Client: The target is glutamate racemase from Vibrio vulnificus.

Target sequence: MESSNQPNVLIFDSGVGGLSVFQEINKRLPEVNYYYLFDNQAYPYGELSQETLLARVEALVVKMTQQFAIDLVVIACNTASTIVLPTLRAKLPIPVVGVVPAIKPASLLANRAVGLIATPATVTRQYTHDLIRDFAHEKEVELLGSTRLVDIAEEKLRGRQVDQQELAMILKPMKHKVDVAVLGCTHFPLLKEEIQQVLGDEIILVDSGEAIARRVQSLLHQLSPQSTKTPWRIFSTAQPWDEAALNGSLKTMGFNAIELYPL

Starting nanobody: QVQLVESGGGLVQPGGRLRLSCAASGFTFRLMSMQWYRQSPGTERELVAAILSDGTVIDYGDSVKGRFTISRDNAKTTVYLEMNSLKPEDTATYYCSATDFLGQYWGRGTQVTVSS

The two are predicted to dock like this:
Amino acid sequence: MESSNQPNVLIFDSGVGGLSVFQEINKRLPEVNYYYLFDNQAYPYGELSQETLLARVEALVVKMTQQFAIDLVVIACNTASTIVLPTLRAKLPIPVVGVVPAIKPASLLANRAVGLIATPATVTRQYTHDLIRDFAHEKEVELLGSTRLVDIAEEKLRGRQVDQQELAMILKPMKHKVDVAVLGCTHFPLLKEEIQQVLGDEIILVDSGEAIARRVQSLLHQLSPQSTKTPWRIFSTAQPWDEAALNGSLKTMGFNAIELYPL
Amino acid sequence: QVQLVESGGGLVQPGGRLRLSCAASGFTFRLMSMQWYRQSPGTERELVAAILSDGTVIDYGDSVKGRFTISRDNAKTTVYLEMNSLKPEDTATYYCSATDFLGQYWGRGTQVTVSS
Repeated sequence: MESSNQPNVLIFDSGVGGLSVFQEINKRLPEVNYYYLFDNQAYPYGELSQETLLARVEALVVKMTQQFAIDLVVIACNTASTIVLPTLRAKLPIPVVGVVPAIKPASLLANRAVGLIATPATVTRQYTHDLIRDFAHEKEVELLGSTRLVDIAEEKLRGRQVDQQELAMILKPMKHKVDVAVLGCTHFPLLKEEIQQVLGDEIILVDSGEAIARRVQSLLHQLSPQSTKTPWRIFSTAQPWDEAALNGSLKTMGFNAIELYPL
Repeated sequence: QVQLVESGGGLVQPGGRLRLSCAASGFTFRLMSMQWYRQSPGTERELVAAILSDGTVIDYGDSVKGRFTISRDNAKTTVYLEMNSLKPEDTATYYCSATDFLGQYWGRGTQVTVSS
């Protein structure tokens, strides 16, 4: 039996960092029916070739949209978004929204210096340097790539305490160097309070979540809104580590337990 | 204001060659992925070729692979489609497209007719 007229939104990520994007969209659109899919089997995406990444994301997203009546797709992975959007938009009859590091708005807020906190893959890509060149050329820019920060966010979602001394060591290159810092990975807004505590209250943290949520709202405003809500569904291509603890956090966000969705 | 203007279409015999151009303005060209699409009457619009902002070609439609080449010139803010060994089934309106993370923009298209 087909669902009535409530919008179905798929949020796709390589891991669970895209839950930060989900949270921003849900603030604006609590009546949406959410589907979350993460490609745990091929995690981390930063280590994949562009060919493999494209093939996996296309296959998973197309399959998911065919199986469920999805009205809009969000690619909540910075790494994937730079590669997959042209192909997905060509193959899908529904809107596809991606993510990008919020360097332009951060530069407008900064008086002196902008920090970019991201994965090593994001920091080294030409696209990131082109963003800095075009939107932050008049500011000092500090780059910090860390895979460990991603892991800390994943651990936090499993109920683990964030080690503030470890976080301070990772963030040391940013401390006292910038007045605005971009959270350039969808995992990092999940650590926003901890990052703020380490960097100090004077530093403004910026992410892309609100801009993405506004775009989704704009696109869904053209659809009939309505609204039987929760529990929402979440899928993984392989069993995630410490799944029981992760499911505990997901339940508080309104999701069912993770369903396996192998490629 | 985003503007994409295609040119270079026309009538050509089978086996012939054409070069399509798409002049772009109203956005930061080097940050956009660019695509060519085509549409024949009674069919859906299909992807012909896609090129990322860094010049990496990520897709060719199966029917044009090996015959068509997409390229870009960031200094001229222009994307090109070199079409070789043209066939009657390549007859279509060809559209230029630009993609950012939040949306997609389209040109008005240019007609290519391959006729014996």

Consultant: Every structure and outcome here is a prediction, and none rests on measured binding.

Client: Numbering sequentially along each chain, the first variant is L52M. The binder's Leu52, in CDR2, rests against target Ile83. Is the swap predicted to make the binder less effective?

Consultant: Yes, less effective. The modelled complex no longer settles into a reliable arrangement, so I can't describe new contacts. Branched leucine may fit Ile83 better than a longer, more flexible methionine. The starting design remains the baseline.

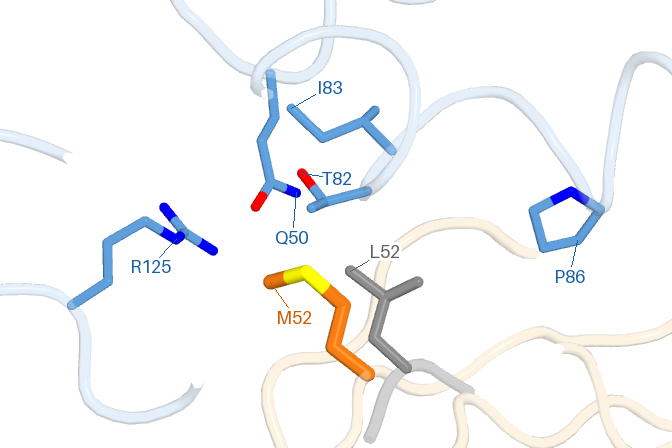
L52M beside target Gln50, Thr82, Ile83 and Pro86, with the old side chain gray, the new one orange and the target's residues blue. These views use one predicted model apiece and draw its polar contacts as dashes; the description keeps to bonds found in a majority of the models.

Client: In CDR3, Thr99 lies against target Arg89. Is T99D a predicted upgrade over the baseline?

Consultant: Yes, a large upgrade. Asp99 keeps that contact, adds a salt bridge to Arg89 and touches target Pro86. The likely reason is charge pairing with an arginine that already hydrogen-bonds to the CDR3 backbone. T99D enters the baseline.

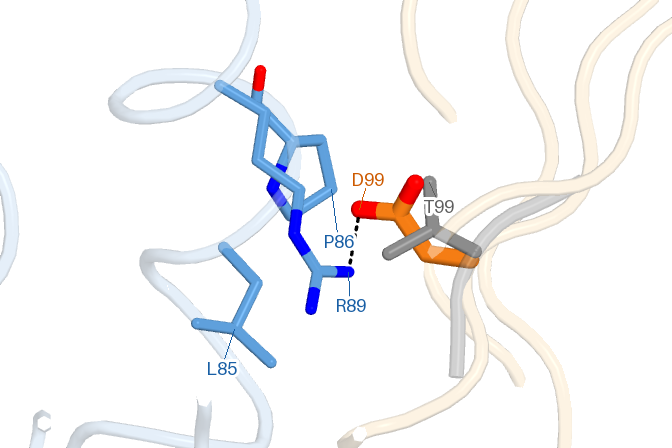
T99D with target Leu85, Pro86 and Arg89.

Client: Now L31F with S33M, both in CDR1. Leu31 contacts target Tyr127, Asp130, Leu131, Asp134 and Phe135, with a backbone hydrogen bond to Tyr127. Ser33 only grazes target Thr82 and Pro86. Is the pair expected to increase affinity?

Consultant: No, a large decrease is expected. Phe31 loses Tyr127, hydrogen bond included, while Met33 meets Pro86. Other contacts shift too, with binder Leu52 leaving target Ile83. The extra bulk may displace the binder, but I can't assign that to either swap alone. Neither is kept.

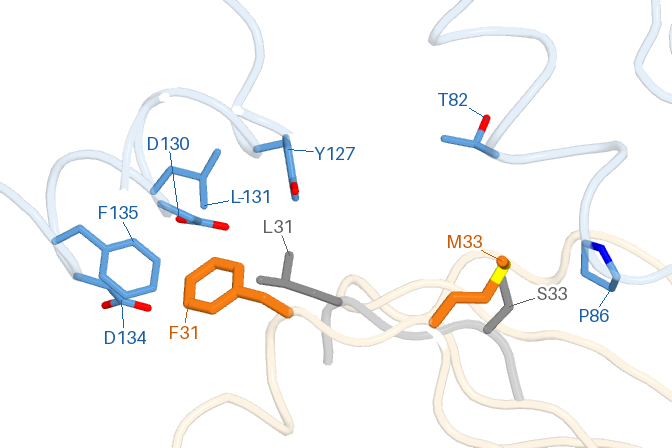
The L31F and S33M swaps with target Thr82, Pro86, Tyr127, Asp130, Leu131, Asp134 and Phe135.

Client: Leu102 in CDR3 touches target Arg215 and hydrogen-bonds to it through the backbone. Would you expect L102F to loosen the binder's hold?

Consultant: No, the predicted hold tightens. Phe102 keeps both interactions and also reaches target Val97, Ala211 and Ile212. Its ring seems to cover a hydrophobic patch that leucine leaves unused. L102F is carried forward.

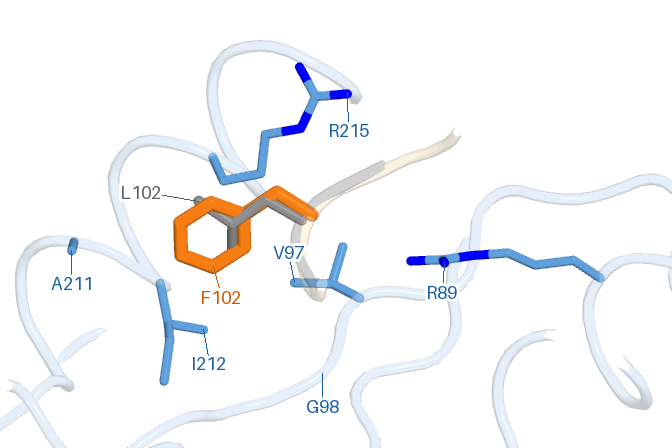
L102F with target Val97, Ala211, Ile212 and Arg215.

Client: Next are T28N and F101P. Thr28 in CDR1 touches target Asp134. Phe101 in CDR3 contacts target Ser81, Thr82, Gly98, Val99, Val100 and Tyr127, and its backbone hydrogen-bonds to Arg89 and Gly98. Do these swaps make the modelled binder less effective?

Consultant: No, more effective. Asn28 touches target Phe135. Pro101 gives up Ser81, Thr82 and Tyr127 but retains the rest, including both backbone bonds. Proline may stiffen the loop in a useful shape, although the gain could come from either swap. Both join the baseline.

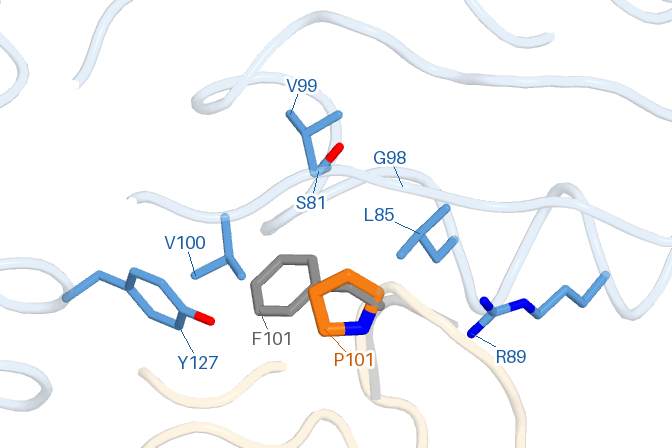
F101P with target Ser81, Arg89, Gly98, Val99, Val100 and Tyr127.

Client: Ser53 in CDR2 just brushes target Tyr127, and Gly103 in CDR3 makes a backbone hydrogen bond to target Arg89. Is S53T with G103Y a predicted upgrade?

Consultant: Yes, it's an upgrade. Thr53 meets Tyr127 more fully. Tyr103 preserves the Arg89 bond and lies against target Arg215, a plausible pairing because aromatic rings interact well with arginine. This variant can't separate their contributions, and both are carried forward.

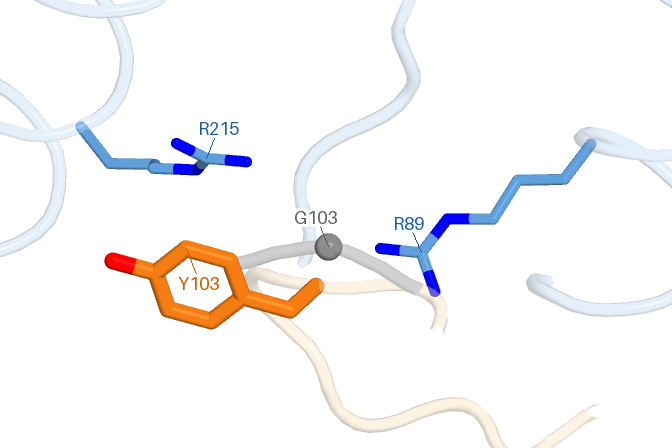
G103Y with target Arg89 and Arg215.

Client: What about S33Y with Y103W? Ser33 has only glancing contact with target Thr82 and Pro86, while Tyr103 has that Arg89 bond and Arg215 contact. Is affinity expected to rise?

Consultant: No, it is expected to fall sharply. Tyr33 hydrogen-bonds to the backbone of target Ser81 and contacts Thr82, Leu85 and Pro86. Trp103 stays against Arg215 but loses the Arg89 bond. That loss could be responsible, or crowding at position 33, which is also enlarged in the unfavorable S33M variant. The baseline stands.

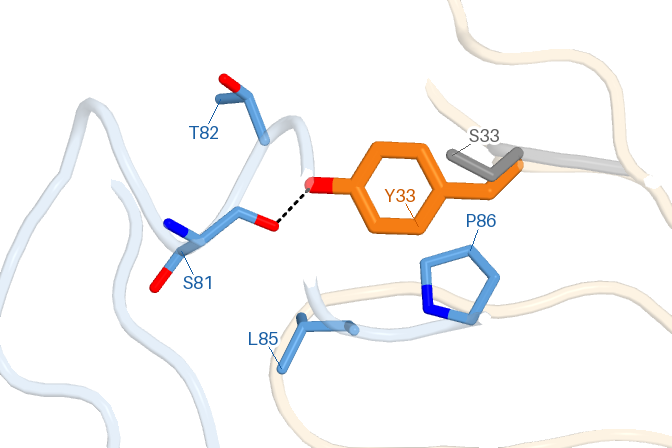
S33Y with target Ser81, Thr82, Leu85 and Pro86.

Client: Thr53 sits against target Tyr127. Would you expect reverting it alone, T53S, to loosen the hold?

Consultant: No, the predicted hold is about the same. Ser53 makes only faint contact with Tyr127, and the hydrogen bond to target Thr87 passes from binder Tyr60 to Asp59. Threonine's methyl group appears to matter little, which suggests G103Y supplied most of the earlier paired gain. The baseline keeps Thr53.

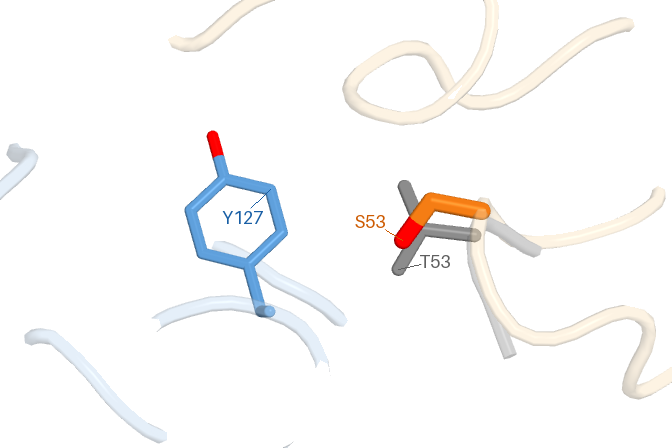
T53S with target Tyr127.

Client: Back at Leu52, which leans on target Ile83, is L52G predicted to make the binder less effective?

Consultant: Yes, less effective. Gly52 has no lasting contact with the target. Binder Asp54 and Thr56 lose their hydrogen bonds to target Gln50, and Tyr60 loses its bond to Thr87. New interactions, including a salt bridge from binder Arg30 to target Asp134, don't compensate. Since methionine also fares worse, leucine's particular shape probably helps seat CDR2. Leu52 stays.

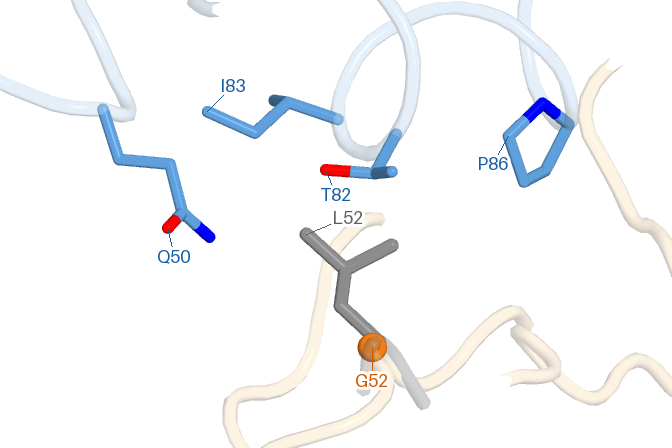
L52G with target Gln50, Thr82, Ile83 and Pro86.

Client: Phe102 contacts target Val97, Ala211, Ile212 and Arg215, with a backbone bond to the arginine. Is F102D an upgrade in the predictions?

Consultant: No, it's a large downgrade. Asp102 retains the Arg215 contact and backbone bond, but forms no salt bridge and loses the hydrophobic partners. With leucine falling between aspartate and phenylalanine, this site seems to reward nonpolar coverage, despite the neighboring positive charge. Phe102 stays.

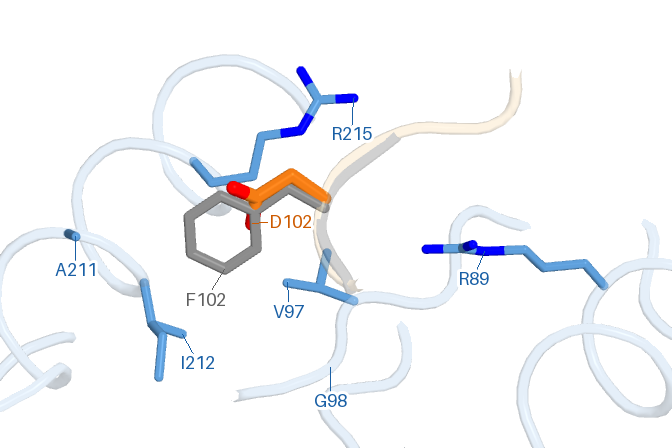
F102D with target Val97, Ala211, Ile212 and Arg215.

Client: Asp100 in CDR3 engages target Arg89 through a backbone hydrogen bond. Is D100W expected to increase affinity?

Consultant: No, essentially no change is expected. Trp100 keeps the bond and adds contact with target Val100. Small gains elsewhere come with the loss of binder Tyr60's interactions with target Thr87. Such different side chains faring alike suggests that the backbone does the main work here. The baseline keeps Asp100.

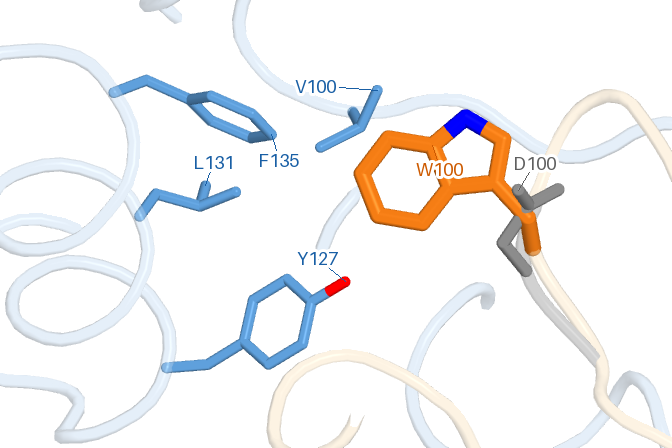
D100W with target Val100, Tyr127, Leu131 and Phe135.

Client: Ala50 in CDR2 hardly reaches target Pro86. Would you expect A50E to loosen the hold?

Consultant: Yes, the predicted hold loosens greatly. Glu50 presses against Pro86 without gaining a salt bridge or hydrogen bond. Putting an unpaired charge against a nonpolar ring is probably costly, and the longer side chain may crowd it too. Ala50 stays.

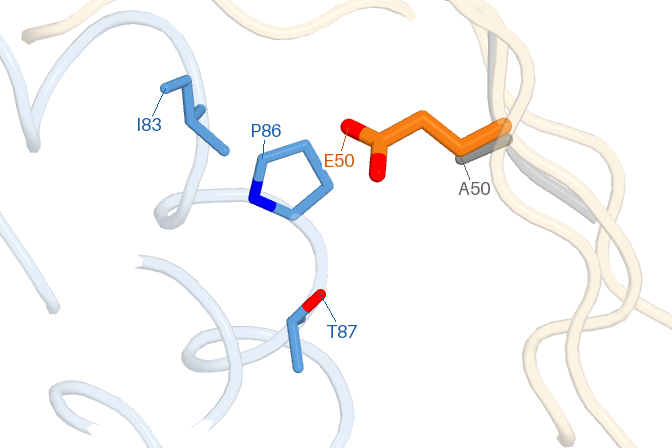
A50E with target Ile83, Pro86 and Thr87.

Client: Now R30H with D99F. Arg30 in CDR1 sits near the like-charged target Arg133, and Asp99 forms the salt bridge with target Arg89. Is this variant predicted to be less effective?

Consultant: Yes, much less effective. Its placement on the target is too uncertain to read contacts from. Phenylalanine cannot form the salt bridge, a likely cause given the benefit of T99D, but the effect of R30H isn't isolated. Neither swap is kept.

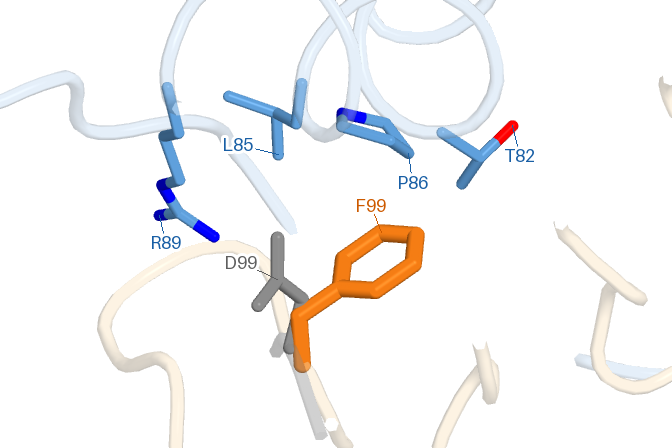
D99F with target Thr82, Leu85, Pro86 and Arg89.

Client: Take Q35I with P101H. Gln35 in CDR1 touches target Pro86. Pro101 lies against target Gly98, Val99 and Val100, with backbone bonds to Arg89 and Gly98. Is the pair a predicted upgrade?

Consultant: No, it's a downgrade. Ile35 still touches Pro86. His101 contacts target Ser81, Thr82 and Tyr127, hydrogen-bonding to Tyr127 and the Val99 backbone in place of proline's partners. Binder Asp100 loses its Arg89 bond, while Phe102 leaves target Val97 and switches its backbone bond from Arg215 to Arg89. This CDR3 rearrangement may explain the decline, though Q35I could contribute. The baseline is unchanged.

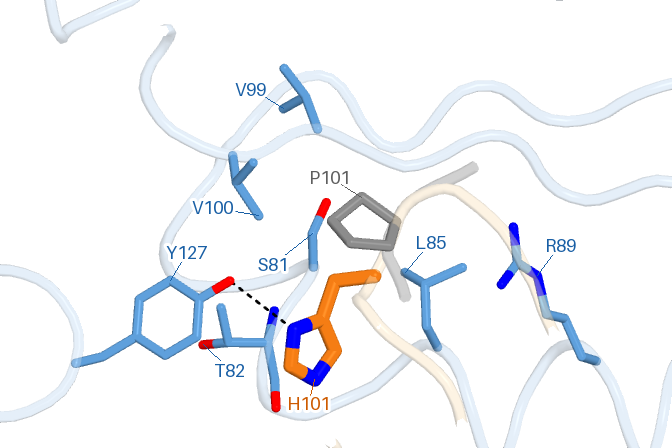
P101H with target Ser81, Thr82, Arg89, Val99, Val100 and Tyr127.

Client: Which design comes out best overall?

Consultant: The one carrying T28N, S53T, T99D, F101P, L102F and G103Y. It is predicted to bind far better than the starting nanobody, with a confidently modelled interface.

Final sequence: QVQLVESGGGLVQPGGRLRLSCAASGFNFRLMSMQWYRQSPGTERELVAAILTDGTVIDYGDSVKGRFTISRDNAKTTVYLEMNSLKPEDTATYYCSADDPFYQYWGRGTQVTVSS

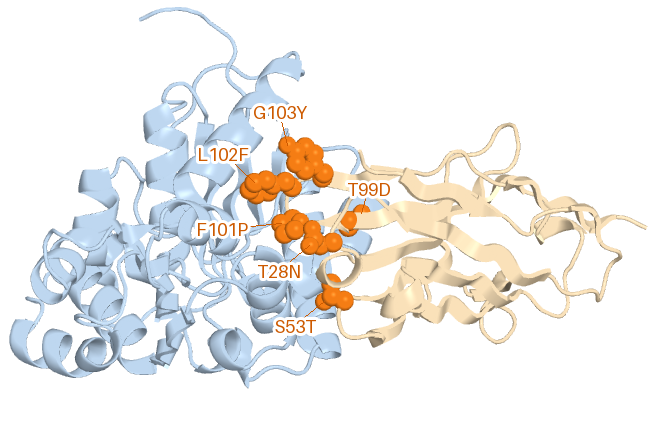
The whole final complex, with the target pale blue, the binder pale orange and side chains that differ from the start as orange spheres.

Client: So what does this target want from a binder?

Consultant: The predictions favor a CDR3 organized around target Arg89, with aspartate at binder position 99 for the salt bridge and backbone hydrogen bonds from positions 100, 101 and 103. They favor phenylalanine at 102 to cover target Val97, Ala211 and Ile212, and probably tyrosine at 103 against Arg215. Proline at 101 fits along target Gly98 to Val100, though its benefit is seen only together with Asn28, which hydrogen-bonds to target Asp134 in the final model.

Outside CDR3, they favor leucine at 52 against target Ile83 and, less certainly, leucine at 31 against Tyr127, Leu131 and Phe135. Position 53 accepts serine or threonine, and position 100 accepts aspartate or tryptophan. They argue against acidic side chains at 50 and 102, against giving up the Arg89 salt bridge, and tentatively against bulk at 33. Added contacts don't guarantee better predicted binding, especially when CDR3's backbone bonds are disturbed.